# Side-chain preferences of a minibinder against filamentous hemagglutinin

## The starting design and its footprint

The starting design is a 93-residue minibinder that lays two helices and their connecting loop against a surface of filamentous hemagglutinin made mostly of strands and loops. All structures and binding effects described here are computed predictions, and none comes from a laboratory measurement.

Target sequence, possibly a single domain of the protein: MPKIHVMSVIGSAVPAPLRADGLLACWYVVSDGVAVGGPFTSRAAAQLTASRETHRTAQHSTQH

Starting binder sequence: GYTAKERNFITVVKDHAINSGNFINDPDLYKGFTKKQLEKRLRQAKDGHRVLKRVGKKLEKESGNPVFTALVKKYEPIFKKFERALAEQAASR

Target residues are labelled as such, and all others belong to the binder. On helix 1, F9 rests on target L24, and V12 sits against target I10, L24 and A25. D15 lies against target W27 and R43, and I18 also meets that arginine. H16 hydrogen-bonds to target S8 and touches target I10, while N19 bonds to the backbone of target V6.

In the loop, D26 forms a salt bridge with target K3, and L29, Y30 and F33 gather around target H5. On helix 2, R41 leans on target M7, and V51 and L52 cover target I10. Each mutant is built on, and compared with, the best design so far, called the template.

## The loop and helix 2

Relative to the starting design, L29N makes the predicted interaction with the target stronger. The loop leucine contacts target K3 and H5, with a backbone hydrogen bond to the latter, whereas asparagine keeps only the packing against target H5. F23 also replaces Y30 against that histidine. The loop may settle better with a small polar residue, though the contacts do not clearly explain the gain. This mutant becomes the template.

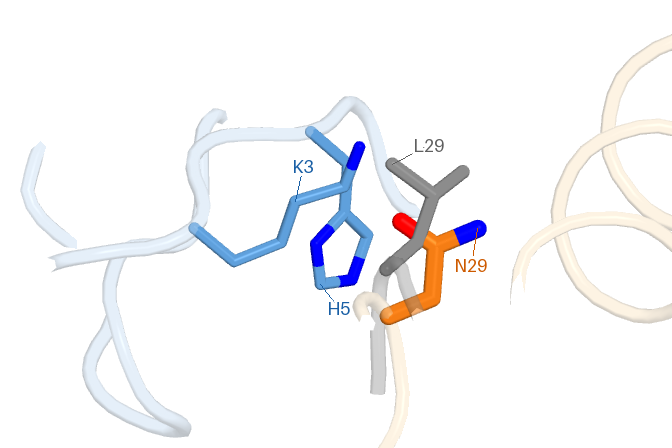
L29N beside target K3 and H5, with the old side chain in gray, the new one in orange and target residues in blue. Only one of the repeated predictions is pictured each time, with dashes for its possible hydrogen bonds; the discussion ignores those that don't recur across predictions.

The predicted affinity of the D47E mutant comes out about even with the template. On helix 2, D47 hydrogen-bonds to target S12, a loop residue. The longer glutamate keeps that bond and also reaches the serine's backbone, to no evident benefit. The template retains D47.

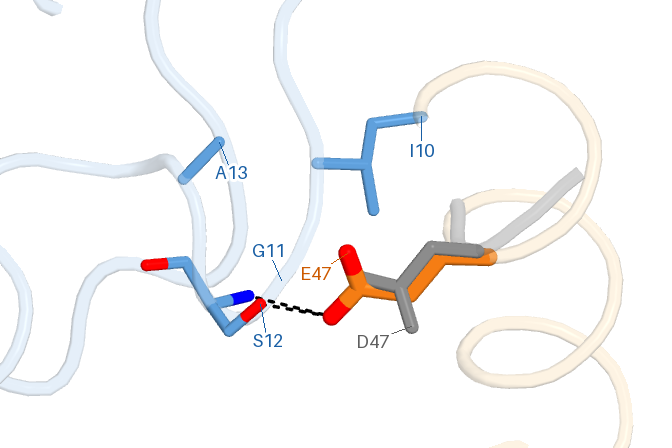
D47E with target I10, G11, S12 and A13.

Judged against the template, F23N+Q37H confers diminished binding in the prediction. F23, on helix 1, lies against target H5, but asparagine only grazes target H5 and V6. Q37, on helix 2, rests on target G33 and bonds to its backbone, while histidine scarcely reaches it. N19 also shifts its hydrogen bond from target V6 to target S8, and N29 gains a backbone bond to target H5. Both mutated sites lose contact, so either could be responsible, and neither mutation is kept.

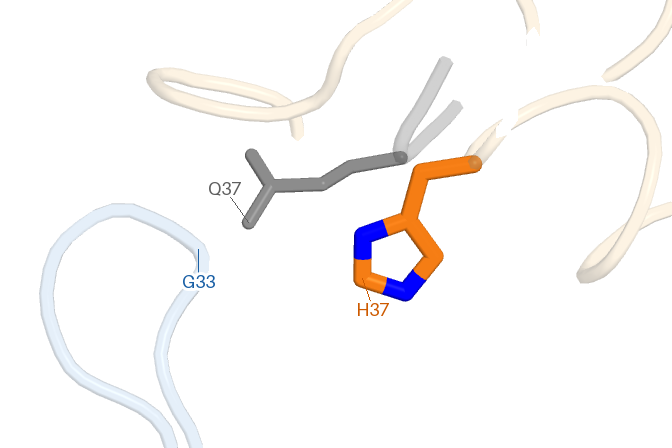
Q37H next to target G33.

Carrying G32N, the binder is essentially unchanged in modelled binding. The loop glycine makes only glancing contact with target D32 and G33. Asparagine lies against target D32 and hydrogen-bonds to it, but F33 loses contact with target V30. These changes may offset each other, and the glycine stays.

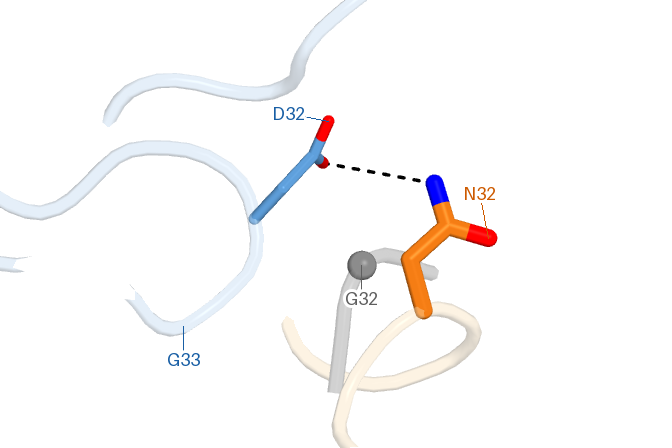
G32N alongside target D32 and G33.

## The contact face of helix 1

For V12K, the predicted consequence for complex formation is a large loss. Valine occupies a nonpolar patch formed by target I10, L24 and A25. The lysine mutant cannot be placed on the target reliably, so its contacts are unknown. A long, charged side chain probably fits this patch poorly and would have to shed water with no opposite charge to compensate. V12 is retained.

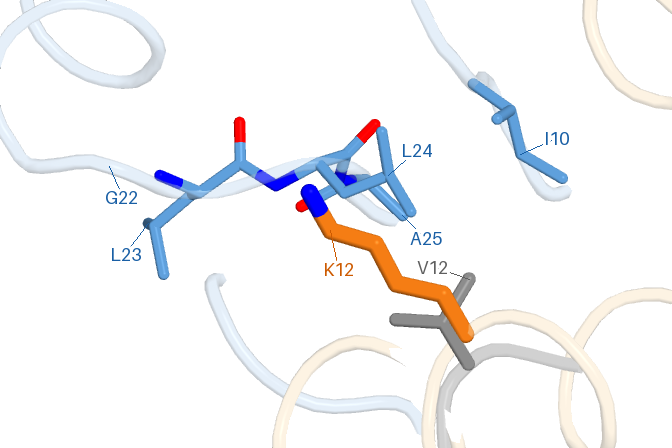
V12K overlaid on the template's pose, with target I10, G22, L23, L24 and A25.

N19D makes the computed interaction stronger than that of the template. Asparagine bonds to the backbone of target V6 and touches target W27. Aspartate instead hydrogen-bonds to target S8 and W27, sits against target S8 and R43, and forms a salt bridge with the arginine. Elsewhere, Q44 meets target A13. A carboxylate plausibly suits this site because hydroxyl and indole donors converge there beside a positive charge. N19D joins L29N in the template.

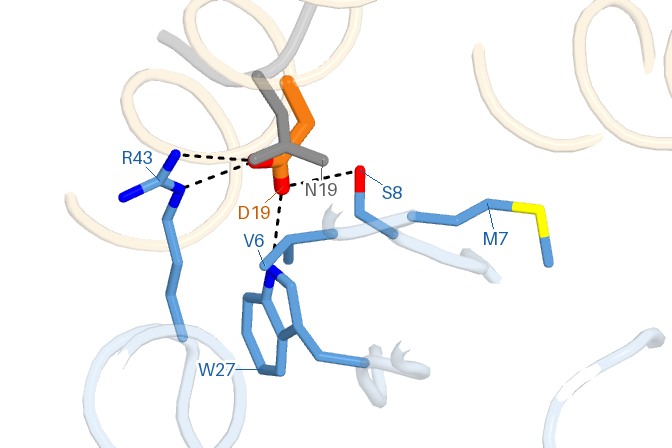
N19D among target V6, M7, S8, W27 and R43.

Set against this template, the H16Y mutant comes out behind in predicted affinity. Histidine hydrogen-bonds to target S8 while resting on target I10. Tyrosine touches both strand residues but makes no such bond. Its larger ring may fit less well, with its polar group placed too far out. H16 stays.

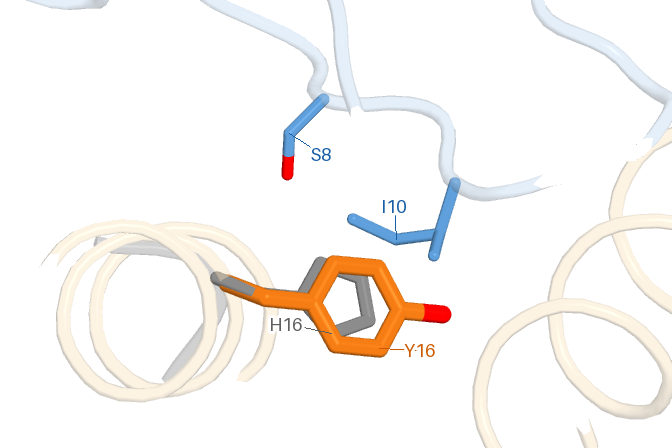
H16Y with target S8 and I10.

F23R is predicted to confer diminished binding. Like phenylalanine, arginine lies against target H5, and it adds a hydrogen bond to that residue, while I18 gains contact with target R43. The added contacts do not explain the loss. One possibility is that a rigid, neutral ring serves here better than a flexible, charged chain. The template keeps F23.

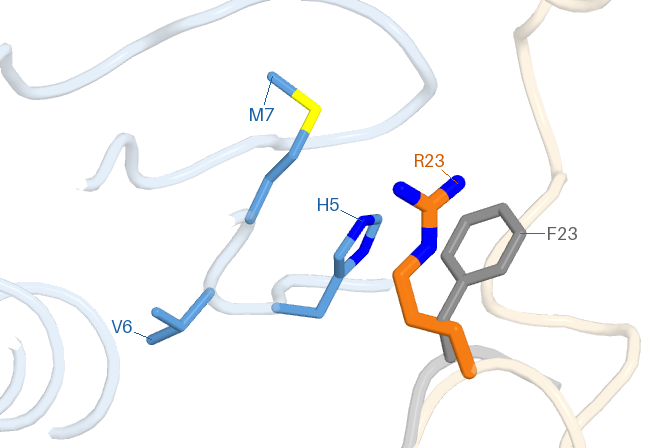
F23R near target H5, V6 and M7.

## Across the loop and both helices

With N29L+G48A, the binder is about unchanged in expected binding. Both asparagine and leucine at position 29 contact target K3 and H5 in this background, and leucine restores the backbone bond to target H5. Y30 again takes the place of F23 there. On helix 2, alanine settles against target I10, which glycine hardly reaches, while V12 gains contact with target I10 and D19 with target V6. Given the earlier preference for N29, a benefit from G48A could be masking a cost from N29L, but G48A is not tested alone. Neither is carried forward.

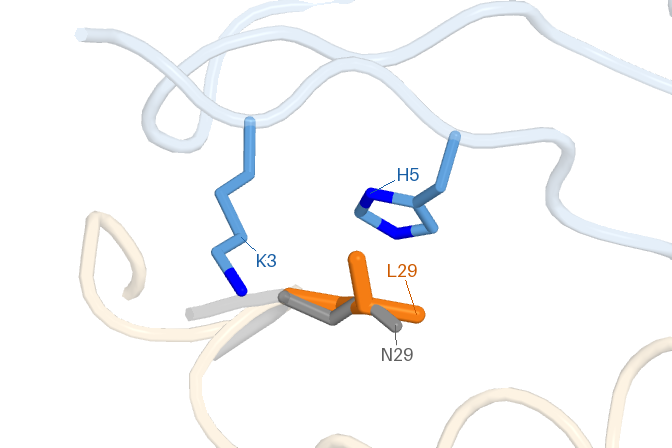
N29L beside target K3 and H5.

The computed effect of F9V+Q37Y on complex formation is a loss. The shorter valine gives up most of the contact that F9 makes with target L24. Tyrosine still rests on target G33 but lacks the hydrogen bond from Q37 to its backbone. Although some contacts appear elsewhere, target K3 loses its salt bridge with D26 and its contact with D28, and F23 leaves target H5. The cost cannot be assigned to either mutation, and both are dropped.

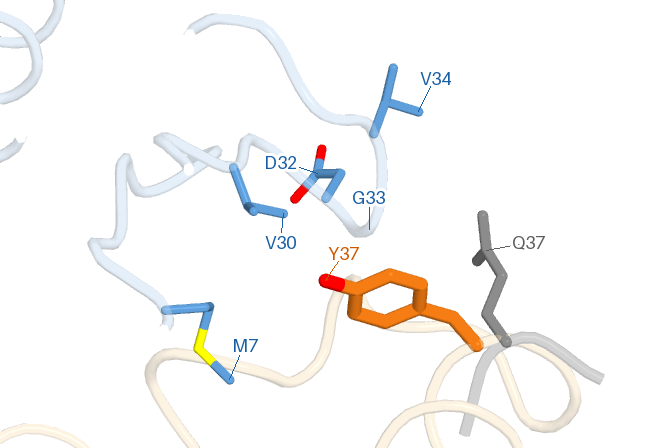
Q37Y with target M7, V30, D32, G33 and V34.

Introduced into the template containing D19, D47E makes the predicted interaction neither stronger nor weaker. Glutamate again supplements the bond to target S12 with one to its backbone, and V12 gains contact with target I10. The cost of ordering a longer side chain may cancel the extra bonding. D47 remains.

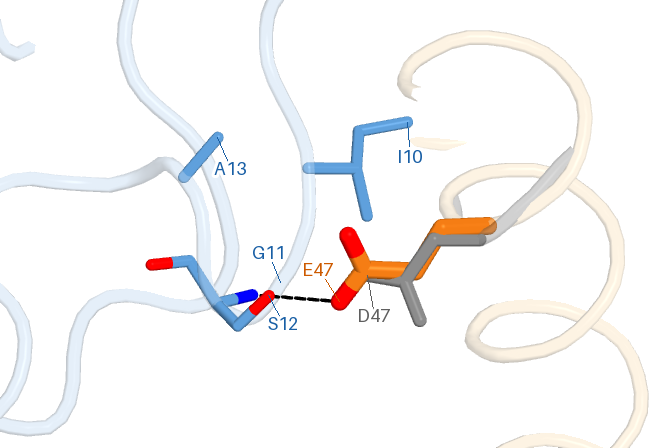
D47E beside target I10, G11, S12 and A13.

The modelled affinity of the N8Q+R41F mutant comes out ahead of the template. On helix 1, N8 has no consistent target contact, whereas the longer glutamine hydrogen-bonds to the backbone of target G22 and L24. On helix 2, phenylalanine gives up the arginine's bond to the backbone of target S8, keeps its contact with target M7 and adds target G33. F23 also meets target M7, V12 meets target I10 and I18 meets target R43, while F33 leaves target V30. Better reach to the target loop, aromatic cover for the methionine, or both could underlie the gain. The two mutations enter the template together.

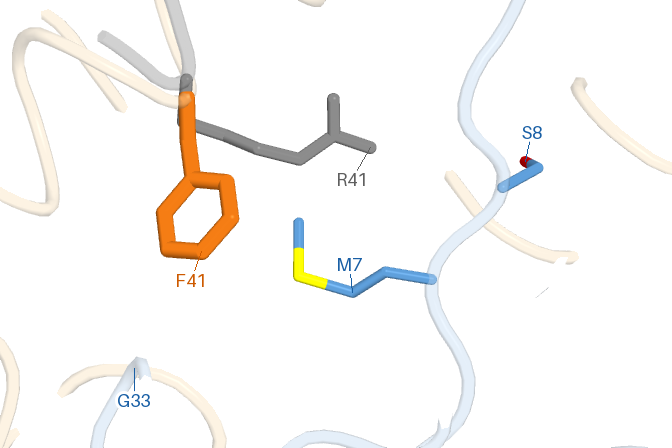
R41F with target M7, S8 and G33.

On this template, D47E confers no appreciable change in predicted binding. Aspartate and glutamate each hydrogen-bond to target S12, this time without the added backbone bond. The two acids appear interchangeable here, and D47 is kept.

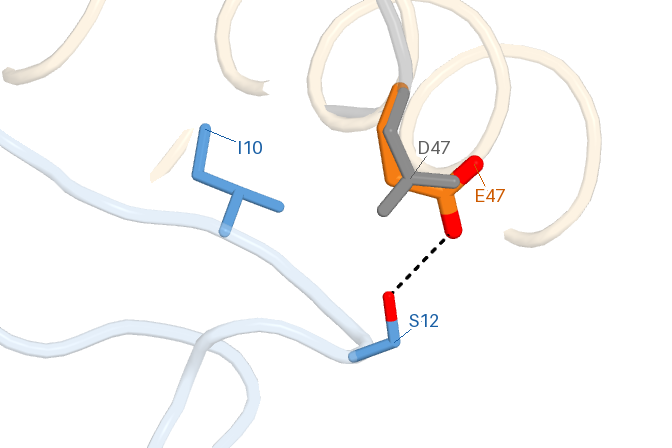
D47E near target I10 and S12.

## Around target S8, I10, W27 and R43

Carrying D19A, the binder is impaired in predicted binding. Alanine merely brushes target V6, S8 and W27, and cannot reproduce the aspartate's hydrogen bonds or its salt bridge with target R43. N29 also loses target K3, Q44 loses target A13, and Q37 loses a bond to the backbone of target D32. The polar network at position 19 therefore seems to support the interface, and D19 stays.

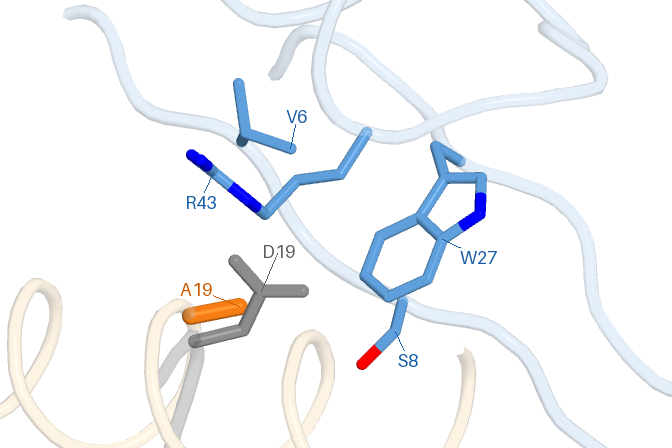
D19A among target V6, S8, W27 and R43.

For H16Y in the template containing Q8 and F41, the predicted result is a large loss of binding. Tyrosine retains the histidine's contact with target I10 but no longer engages target S8. N29 separates from target K3, and both F33 and Q37 lose their contacts with target D32. These distant changes suggest that the bulkier ring disturbs how the binder sits. The histidine is retained.

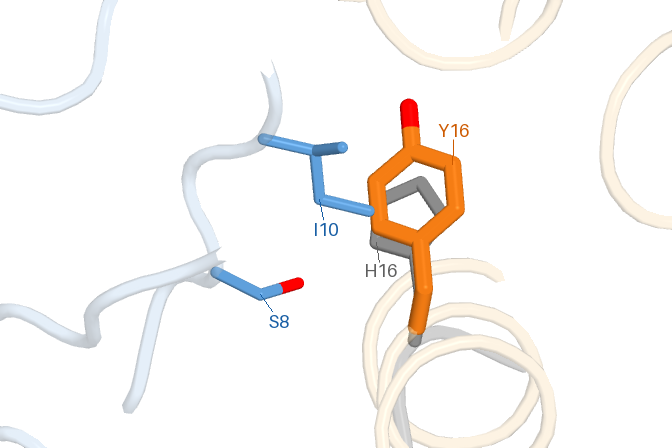
H16Y next to target S8 and I10.

Relative to the template, D15L leaves the computed interaction about as strong as before. Leucine lies against target W27 and R43 just as aspartate does, although V12 and V51 lose contact with target I10, and I18 with target R43. Position 15 apparently does not need a negative charge, despite the nearby arginine. D15L is not adopted.

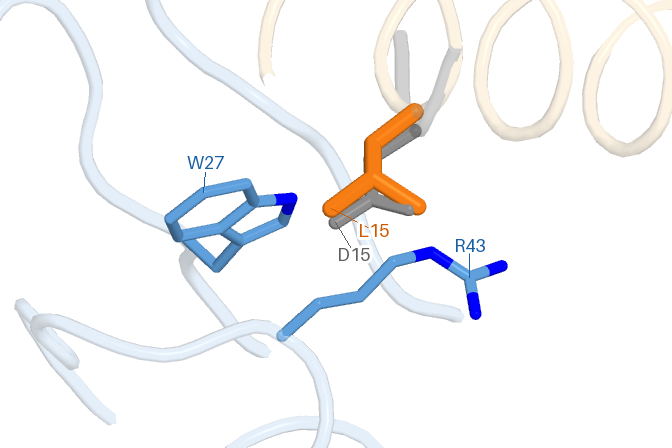
D15L beside target W27 and R43.

The D19Q mutant comes out roughly even with the template in expected affinity. Glutamine hydrogen-bonds to target S8, including its backbone, but lacks the aspartate's bond to target W27 and salt bridge with target R43. D15 now bonds to target S8 and W27, while H16 loses its bond to target S8, and both D15 and I18 leave target R43. D15 may be compensating, which would explain why glutamine is tolerated where alanine is not. The result also suggests that H16Y costs more than a lost hydrogen bond. The template keeps D19.

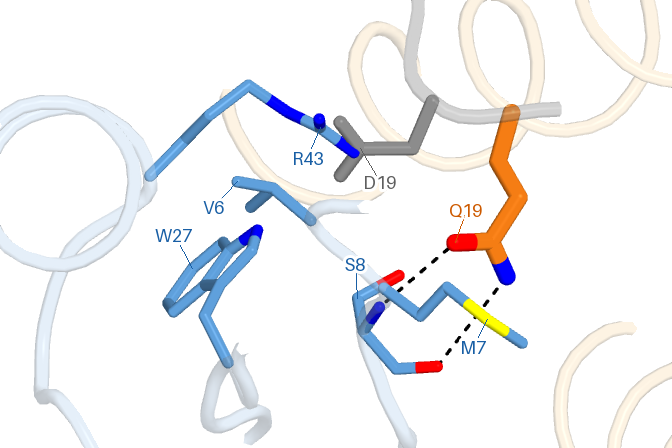
D19Q with target V6, M7, S8, W27 and R43.

Judged against the template, I18L confers essentially no change in modelled binding. Both isomers rest against target R43 from helix 1, so this contact seems insensitive to where the side chain branches. I18 stays.

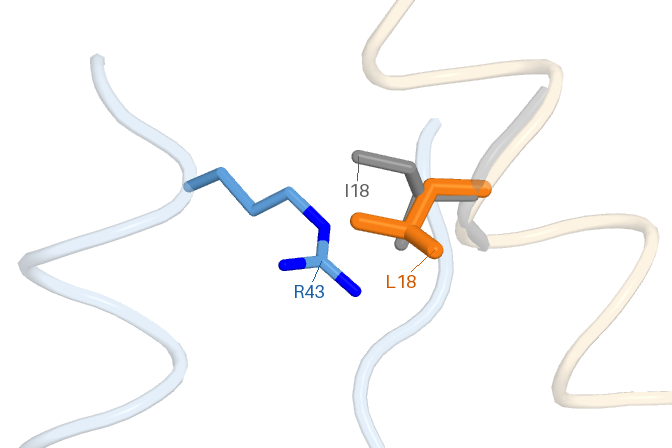
I18L alongside target R43.

With V51S, the binder is about unchanged in predicted binding. Valine on helix 2 covers target I10 and G11, whereas serine only skims these residues and target L24. This packing appears to contribute little, perhaps because other binder residues also cover target I10. V51 is retained.

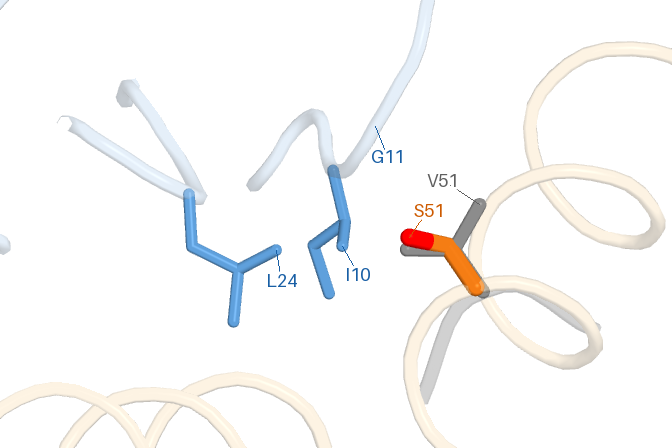
V51S near target I10, G11 and L24.

## The whole interface

The best design overall carries N8Q+N19D+L29N+R41F. It is predicted to bind far better than the starting design, and its interface is modelled with confidence.

Final binder sequence: GYTAKERQFITVVKDHAIDSGNFINDPDNYKGFTKKQLEKFLRQAKDGHRVLKRVGKKLEKESGNPVFTALVKKYEPIFKKFERALAEQAASR

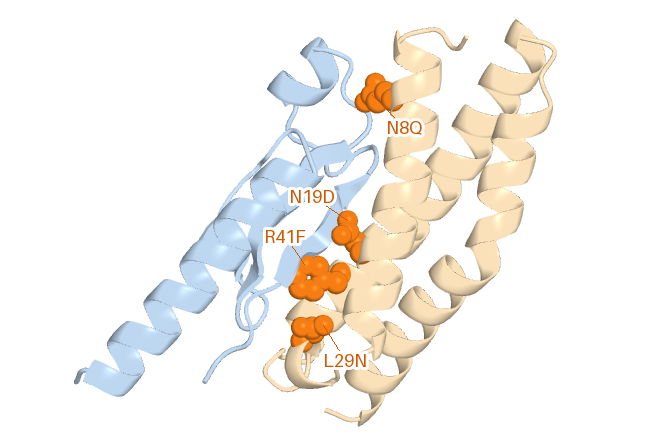
The whole final complex, with the target in pale blue, the binder in pale orange and side chains that differ from the start as orange spheres.

The predictions favor a helix 1 that matches both a nonpolar patch and a polar cluster on the target. A compact hydrophobic residue, V12, suits the patch at target I10, L24 and A25, and H16 fits beside target S8 and I10. Position 19 calls for a side chain that sustains hydrogen bonding around target S8 and W27. Aspartate, which also pairs with target R43, outperforms asparagine and alanine, and glutamine does about as well as aspartate.

Around target H5, the predictions prefer asparagine to leucine at position 29 and phenylalanine to arginine at position 23. Q8, reaching the backbone of target G22 and L24, and F41, covering target M7, are favored as a pair. F9 and Q37 seem worth keeping, though that evidence comes only from double mutants. Positions 15, 18, 32, 47 and 51 tolerate the substitutions tried, and extra hydrogen bonds at 32 and 47 bring no predicted gain.

The changes to avoid, by these predictions, are above all lysine at position 12 and tyrosine at position 16, followed by alanine at position 19 and arginine at position 23.